# Reading a nanobody interface with an ABM domain protein

The target is an ABM domain-containing protein from Actinomycetes. Its binding site combines helices, strands and a loop, offering hydrophobic side chains alongside backbone groups that can form hydrogen bonds.

Target sequence: MSEVIVVATISPKPGEEQAVRDAVLKAIPQVHDEPGCGKYALHEATGDSTDLVMIERWESTEALATHGSAPALTELGKAIGGLLAGPLDVRTFTAVPAGQDDKGAI

Starting nanobody sequence: DVQLVESGGGLVQPGGSLRLSCAASGFTFDSYAMGWFRQAPGKEREFIGTIMQFYGIPWYAVSEKGRFTISRDNSKNTLYLQMNSLRPEDTAVYYCARAARTNSSDNFAYWGQGTLVTVSS

Predicted complex (target, then binder):
Amino acid sequence: MSEVIVVATISPKPGEEQAVRDAVLKAIPQVHDEPGCGKYALHEATGDSTDLVMIERWESTEALATHGSAPALTELGKAIGGLLAGPLDVRTFTAVPAGQDDKGAI
Amino acid sequence: DVQLVESGGGLVQPGGSLRLSCAASGFTFDSYAMGWFRQAPGKEREFIGTIMQFYGIPWYAVSEKGRFTISRDNSKNTLYLQMNSLRPEDTAVYYCARAARTNSSDNFAYWGQGTLVTVSS
């Protein structure tokens, strides 16, 4: 089965940046315990942007689908659904591994 | 063939609640962003909110005042709209919609036939 890489961009409303960041951080330990979670790592944009980016690796599309309905995301959605400037931008990819194992794949 | 079938509409008194369902078939439900829209008589179709592919995190139009909740159950291929504290101005045909492509929710290209909600005493 092919692993799935996800890049999810979260864009808080002006003034809601800390609340969104805190809610996302709270969800992370629960997500790490979910079946098939290989990576779930939060990133902040550099420069003037307040966007957050979650970079994820899931064992399969089935694991990702299960994650999408899991308690951690359901609770996160309740917490931040009204605090976002726009919908999440969720994009999925499959890796094209190359070079050194620790450098050419995440 | 993509099919979206809304249900759960009907007559409800002001202050009441309804839960609308959208049964999806003919595509991999999990992989698409889904949305709710409504159209009141004589008005333009109004965006209510969207919920991303795979994710149970919704985003709501600014005009939405926290009375509506969008959720999805990927195991049942079903999208939901929970509506509380209903008012006469919520009277409309409610439409379920699917994004045109996976990996993006740039627009909604596939629509159900709608379900009528009437809020009246």

The binder initially meets this site mostly through CDR2, with a contribution from CDR3. Residues are numbered sequentially along each chain, not by an antibody convention. All structures and binding effects described here are computed, and none has been measured. Each variant mutates the incumbent, the best binder so far, and is compared with it.

## 1. Thr50→Phe

Q: What does Thr50→Phe in CDR2 do to the starting design?

A: It is predicted to weaken binding and is set aside. Binder Thr50 rests against Pro87 in the target's loop. With phenylalanine, the complex cannot be modelled reliably, so the new contacts are unknown. The ring may be too bulky for a space that accommodates threonine.

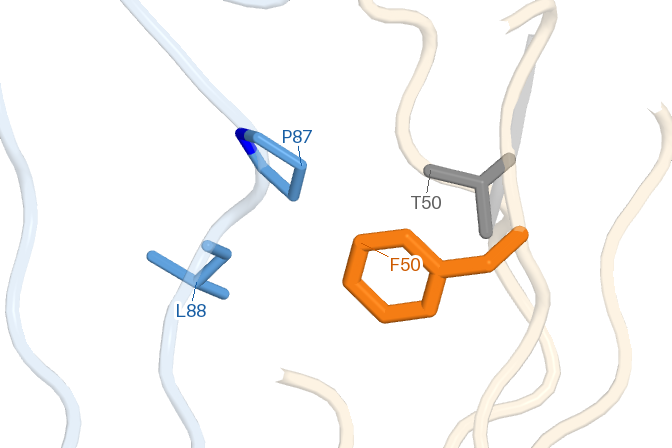
Thr50→Phe beside target Pro87 and Leu88, with the old side chain gray, the new one orange and target residues blue. Each close-up shows one of several predicted models, with close polar atoms joined by dashes; the discussion ignores those that don't recur across predictions.

## 2. Pro58→Gln

Q: How does Pro58→Gln, also in CDR2, fare?

A: The variant is predicted to bind worse, so proline stays. Binder Pro58 only grazes target Gly81, yet glutamine leaves the binding arrangement uncertain. So faint a contact explains little; proline's restricted backbone may help shape CDR2.

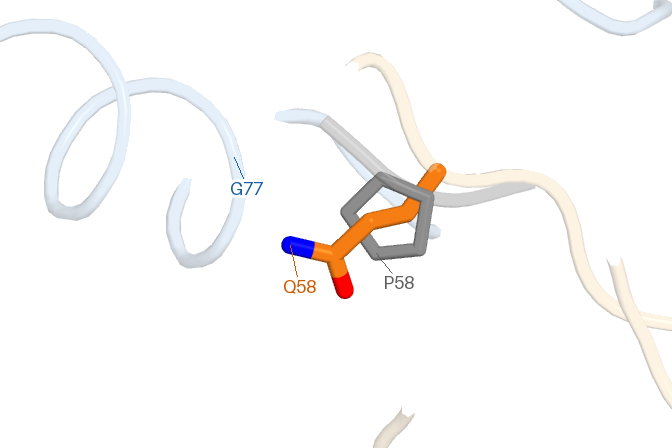
Pro58→Gln near target Gly77, with the variant overlaid on the earlier design's pose.

## 3. Asn103→Asp

Q: What follows when Asn103→Asp puts a negative charge in CDR3?

A: Predicted binding is about the same, and the incumbent stands. Binder Asn103 lies against target Arg91 and hydrogen-bonds to the backbone of target Thr92. Aspartate holds no consistent contact, but binder Ser105 now meets target Pro87, which may offset the loss.

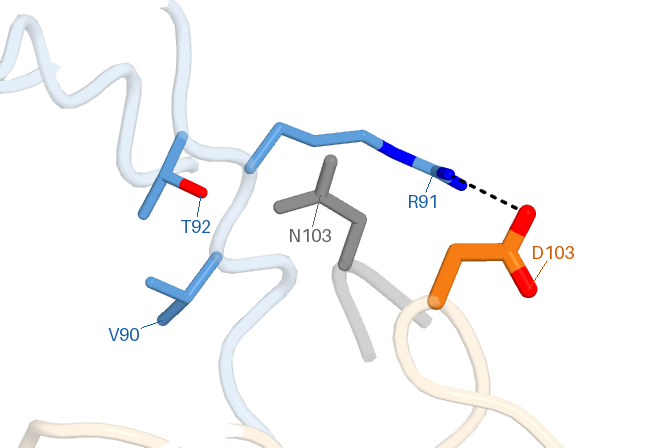
Asn103→Asp with target Val90, Arg91 and Thr92.

## 4. Asn103→Ser

Q: How does Asn103→Ser compare with the incumbent?

A: It is inferior by the score and is dropped. Serine is polar but shorter, and may fail to reach target Arg91 and Thr92 as asparagine does. That remains a guess, since the variant yields no dependable model of the complex.

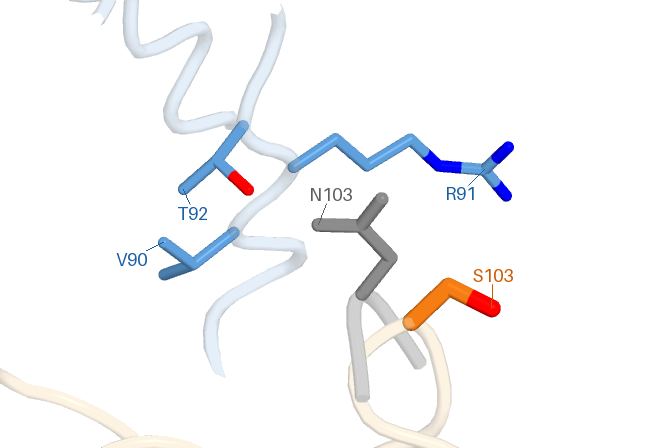
Asn103→Ser beside target Val90, Arg91 and Thr92.

## 5. Trp59→Met

Q: What is the effect of Trp59→Met in CDR2?

A: The mutation is predicted to be harmful, and tryptophan remains. Binder Trp59 lies along the target loop from Leu84 through Pro87 and hydrogen-bonds to the Leu84 backbone. The methionine variant cannot be placed with confidence, perhaps because its flexible chain offers neither a broad face nor a hydrogen-bond donor.

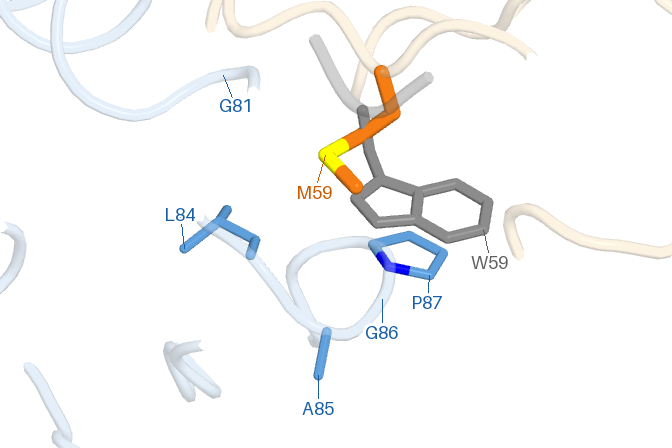
Trp59→Met with target Gly81 and Leu84 through Pro87.

## 6. Tyr55→Lys

Q: What happens with Tyr55→Lys, in the middle of CDR2?

A: Binding is predicted to weaken, so the incumbent holds. Binder Tyr55 hydrogen-bonds to target Glu56 while nestling among target His67, Leu73 and Val90. Lysine could in principle pair with the glutamate, but no reliable bound arrangement emerges. These partly hydrophobic surroundings probably suit a ring with a polar tip better than a charged chain.

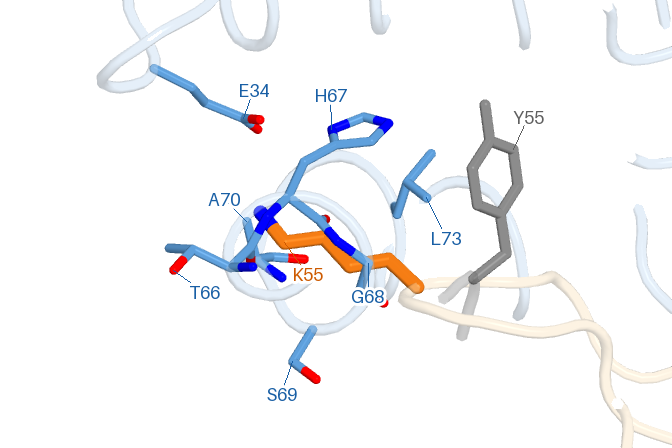
Tyr55→Lys overlaid on the earlier design's pose, with target residues including Glu34, His67 and Leu73.

## 7. Asp30→Tyr

Q: How does Asp30→Tyr in CDR1 affect the design?

A: It is predicted to strengthen binding, and this variant becomes the incumbent. Binder Asp30 scarcely reaches Ala65 on a target helix, whereas tyrosine settles against it. An aromatic ring is plausibly a better partner than a carboxylate for alanine's methyl group.

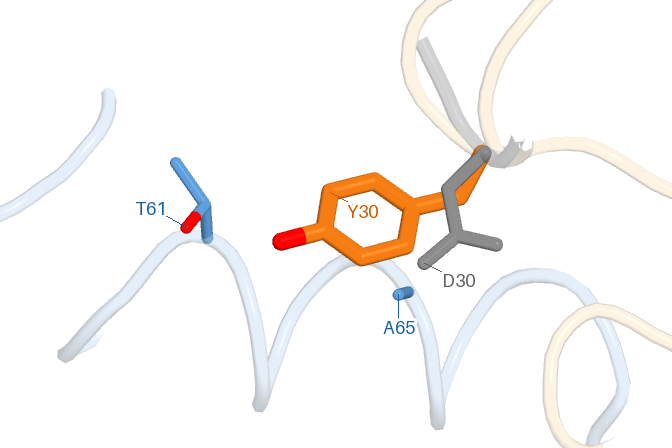
Asp30→Tyr beside target Thr61 and Ala65.

## 8. Ile57→Leu

Q: What comes of Ile57→Leu, an exchange of isomers in CDR2?

A: The variant is predicted to bind worse and is not kept. In the incumbent, binder Ile57 touches target Leu73, Leu76, Gly77 and Ile80 on a helix, plus Leu88 in the target loop. Leucine loses Leu76 and Ile80, although binder Tyr30 gains target Thr61. With size unchanged, the position of the branch seems to matter.

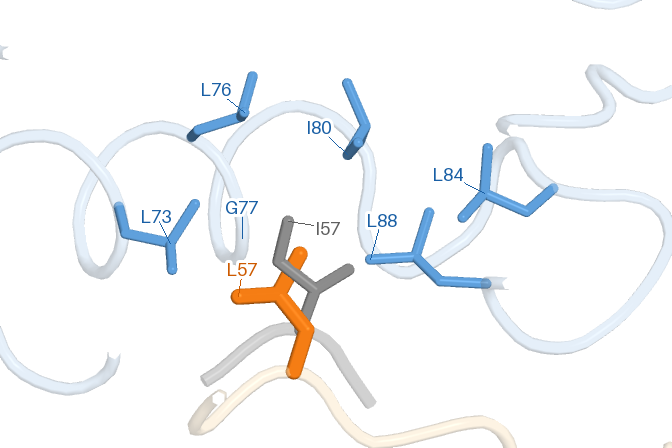
Ile57→Leu among target Leu73, Leu76, Gly77, Ile80, Leu84 and Leu88.

## 9. Met52→Ala

Q: What does shortening a CDR2 side chain with Met52→Ala do?

A: The variant is predicted to bind far better and takes over as incumbent. Binder Met52 contacts target Pro87, Leu88 and Val90. Alanine keeps only Val90, and binder Ile57 also loses target Ile80. These losses do not explain the gain. Methionine may crowd the interface, with alanine letting its neighbours sit more comfortably.

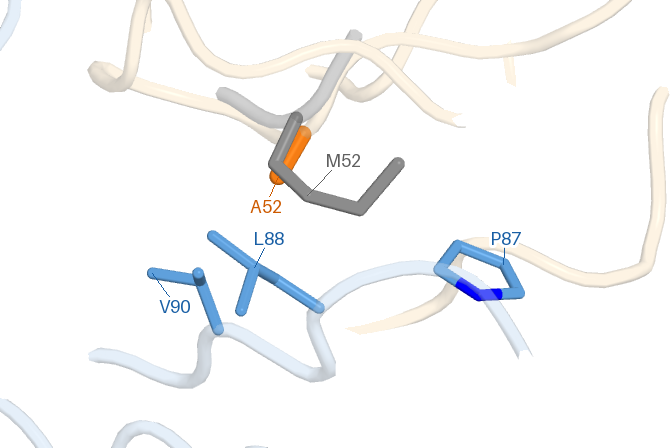
Met52→Ala with target Pro87, Leu88 and Val90.

## 10. Asn103→Leu

Q: How does the nonpolar replacement Asn103→Leu fare in CDR3?

A: It is predicted to be harmless but no real help, so asparagine stays. Leucine still leans on target Arg91 but loses the hydrogen bond to target Thr92. Elsewhere, binder Tyr55 gains target Ala8 and Leu88, binder Ile57 regains target Ile80, and binder Ala52 loses target Val90. The hydrogen bond appears dispensable, or these shifts balance its loss.

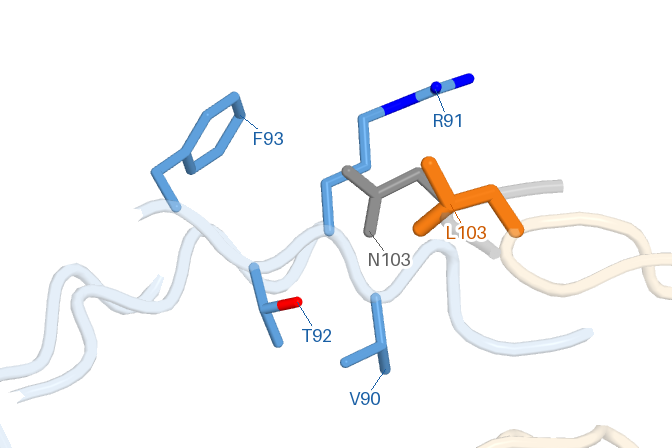
Asn103→Leu along target Val90 through Phe93.

## 11. Gly56→Asn

Q: What happens when Gly56→Asn adds a side chain in CDR2?

A: Predicted binding is essentially unchanged, and the mutation is not carried forward. Both residues form a backbone-to-backbone hydrogen bond with target Gly68. Asparagine adds a hydrogen bond to target Thr74, and binder Tyr55 picks up target Leu88. The new bond may only repay the cost of taking polar groups out of water.

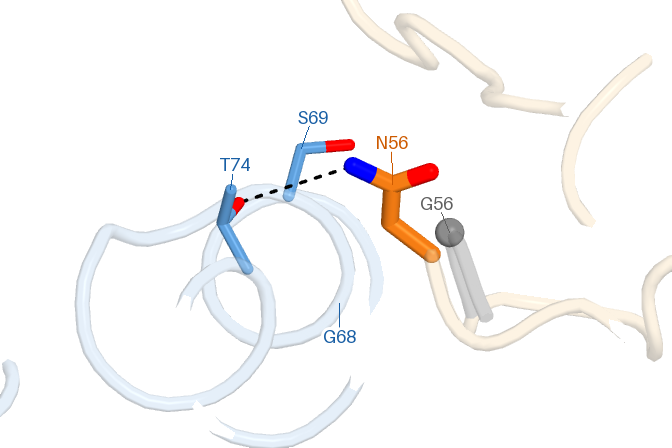
Gly56→Asn near target Gly68, Ser69 and Thr74.

## 12. Ala52→Ile

Q: How does Ala52→Ile compare with the incumbent?

A: It is inferior by the score, so alanine is retained. Isoleucine keeps target Val90 and adds target Leu88, but binder Phe54 loses target Ala65 and binder Ile57 loses target Leu76. Together with the methionine result, this suggests that bulk here interferes with the fit of CDR2.

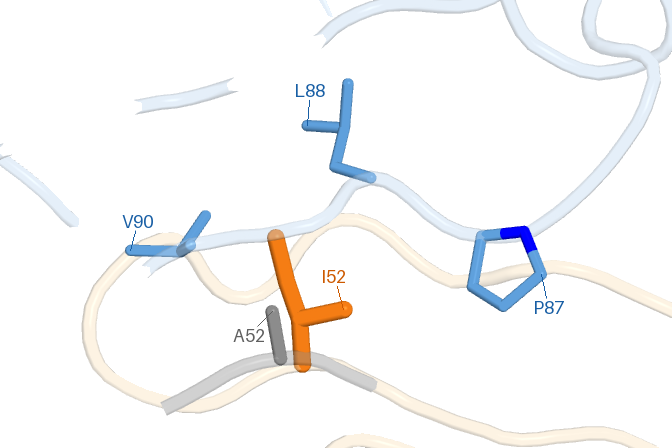
Ala52→Ile beside target Pro87, Leu88 and Val90.

## 13. Ile57→Val

Q: What is the effect of Ile57→Val?

A: It is predicted to weaken binding and is discarded. Valine branches like isoleucine but is a carbon shorter. It keeps target Gly77 and Leu88 while losing target Leu73 and Leu76, so this patch apparently calls for reach as well as shape.

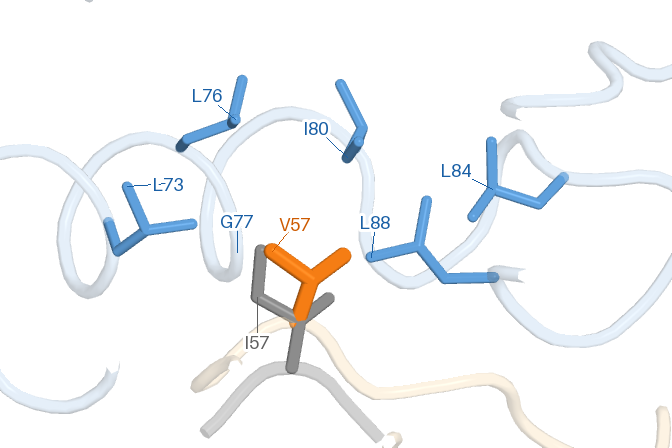
Ile57→Val among target Leu73, Leu76, Gly77, Ile80, Leu84 and Leu88.

## 14. Trp59→Ser

Q: What follows from Trp59→Ser?

A: The variant is predicted to bind far worse, leaving the incumbent in place. Serine touches only target Pro87, giving up tryptophan's contacts with target Leu84, Ala85 and Gly86, including the backbone hydrogen bond. Its hydroxyl could donate such a bond, but the side chain is probably too short.

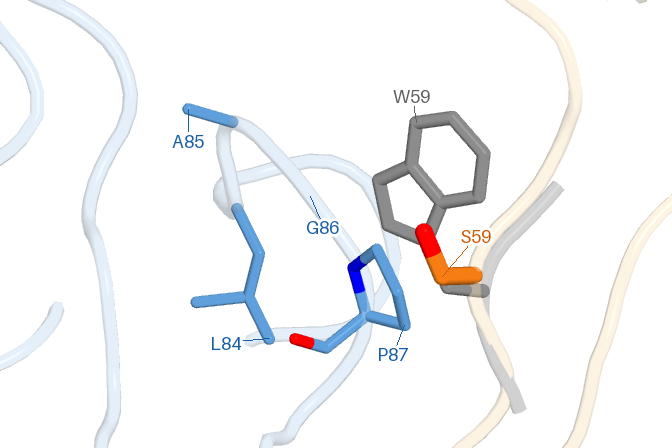
Trp59→Ser beside target Leu84 through Pro87.

## 15. Ile57→Lys

Q: How does the design respond to Ile57→Lys?

A: The mutation is predicted to be very harmful, and isoleucine stays. Binder Ile57 occupies the nonpolar patch formed by target Leu73, Leu76, Gly77 and Leu88. Lysine gives no trustworthy bound model, possibly because burying its charge there would be costly.

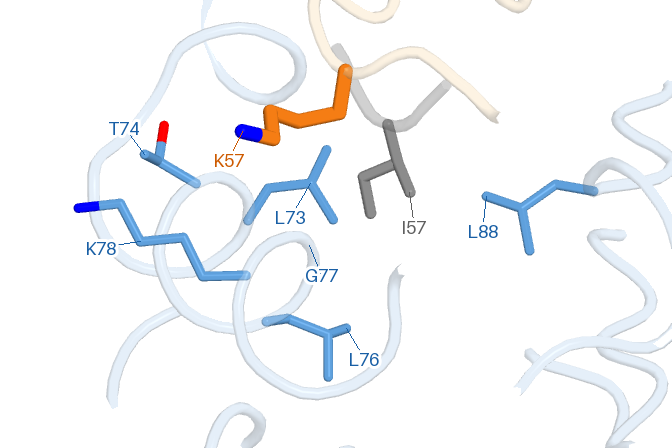
Ile57→Lys with target Leu73, Thr74, Leu76, Gly77, Lys78 and Leu88.

## 16. Gln53→Pro

Q: What does Gln53→Pro do in CDR2?

A: It is about level by the score, so glutamine remains. Binder Gln53 touches target Val90 and hydrogen-bonds to its backbone; proline keeps the touch without the bond. Binder Ala52 also loses target Val90, and binder Ile57 loses target Leu76. The contacts leave this tolerance unexplained, though a stiffer loop might compensate.

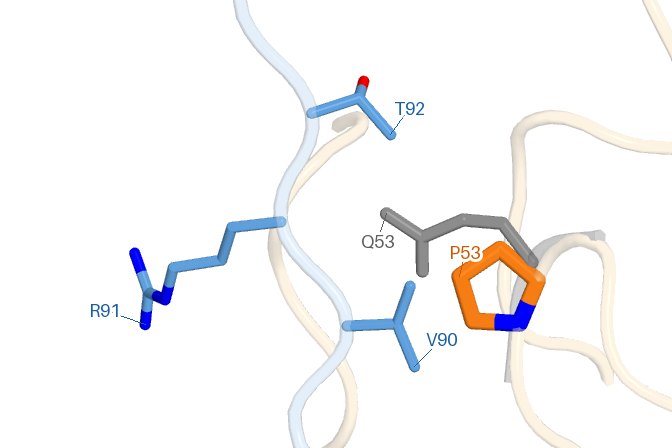
Gln53→Pro near target Val90, Arg91 and Thr92.

## 17. Gly56→Asp

Q: How does Gly56→Asp fare?

A: It is predicted to strengthen binding, making this variant the incumbent. Aspartate preserves the backbone hydrogen bond to target Gly68 and adds contact with target Ser69. Since similarly sized asparagine brings no gain, the carboxylate may suit this polar spot, although no salt bridge appears among its contacts.

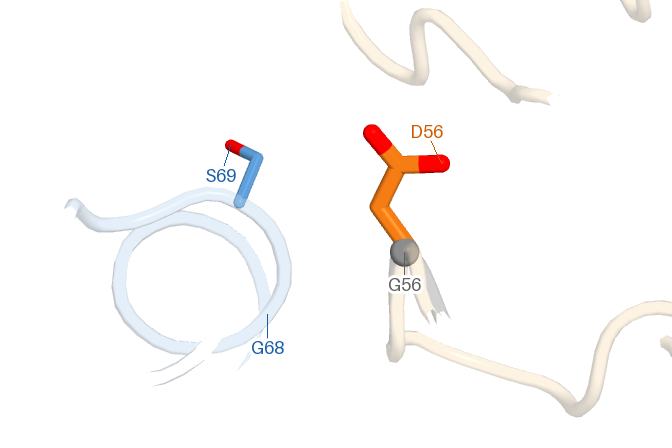
Gly56→Asp beside target Gly68 and Ser69.

## 18. Trp59→Leu

Q: What is the effect of Trp59→Leu?

A: It is predicted to weaken binding greatly and is not adopted. Leucine still meets target Leu84, Gly86 and Pro87, but loses target Ala85 and the hydrogen bond to the Leu84 backbone. As with methionine, hydrophobicity alone seems insufficient. These variants do not separate the value of tryptophan's flat ring from that of its hydrogen bond.

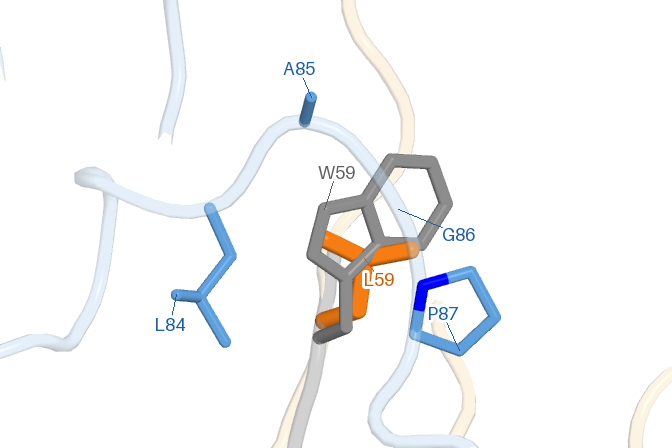
Trp59→Leu along target Leu84 through Pro87.

## The resulting design

The best design carries Asp30→Tyr + Met52→Ala + Gly56→Asp. It is predicted to bind far better than the start, and its interface is modelled with confidence.

Final sequence: DVQLVESGGGLVQPGGSLRLSCAASGFTFYSYAMGWFRQAPGKEREFIGTIAQFYDIPWYAVSEKGRFTISRDNSKNTLYLQMNSLRPEDTAVYYCARAARTNSSDNFAYWGQGTLVTVSS

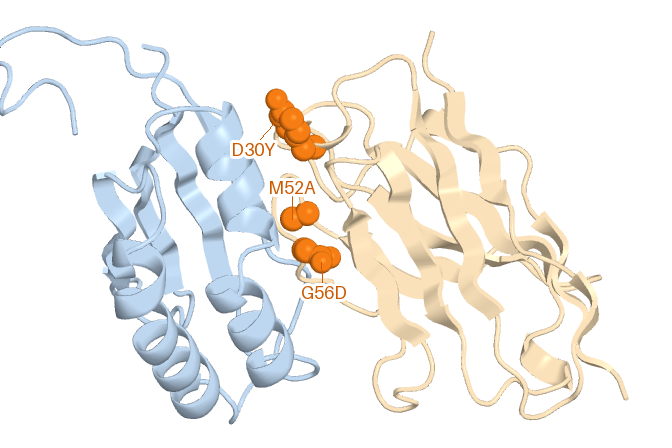
The whole final complex, with the target pale blue, the binder pale orange and side chains that differ from the start as orange spheres.

## What this target wants from a binder

The predictions favor an interface carried by CDR2. Binder Trp59 covers the target loop and bonds to its backbone, binder Ile57 fits the hydrophobic helix face, and binder Tyr55 combines aromatic packing with a hydrogen bond to target Glu56. Binder Phe54 also contacts target Leu64, Ala65 and Thr92, though no variant tests it.

Around this core, the predictions favor a small alanine at binder position 52, aspartate at 56 and tyrosine at 30, with Thr50 and Pro58 retained. Binder position 53 tolerates proline, while 103 accepts aspartate or leucine but not serine.

They disfavor bulky replacements at binder positions 50 and 52, lysine at 55 or 57, even close relatives of isoleucine at 57, and every smaller residue tried at 59. Predicted binding here appears to depend more on how well each side chain fits than on adding contacts.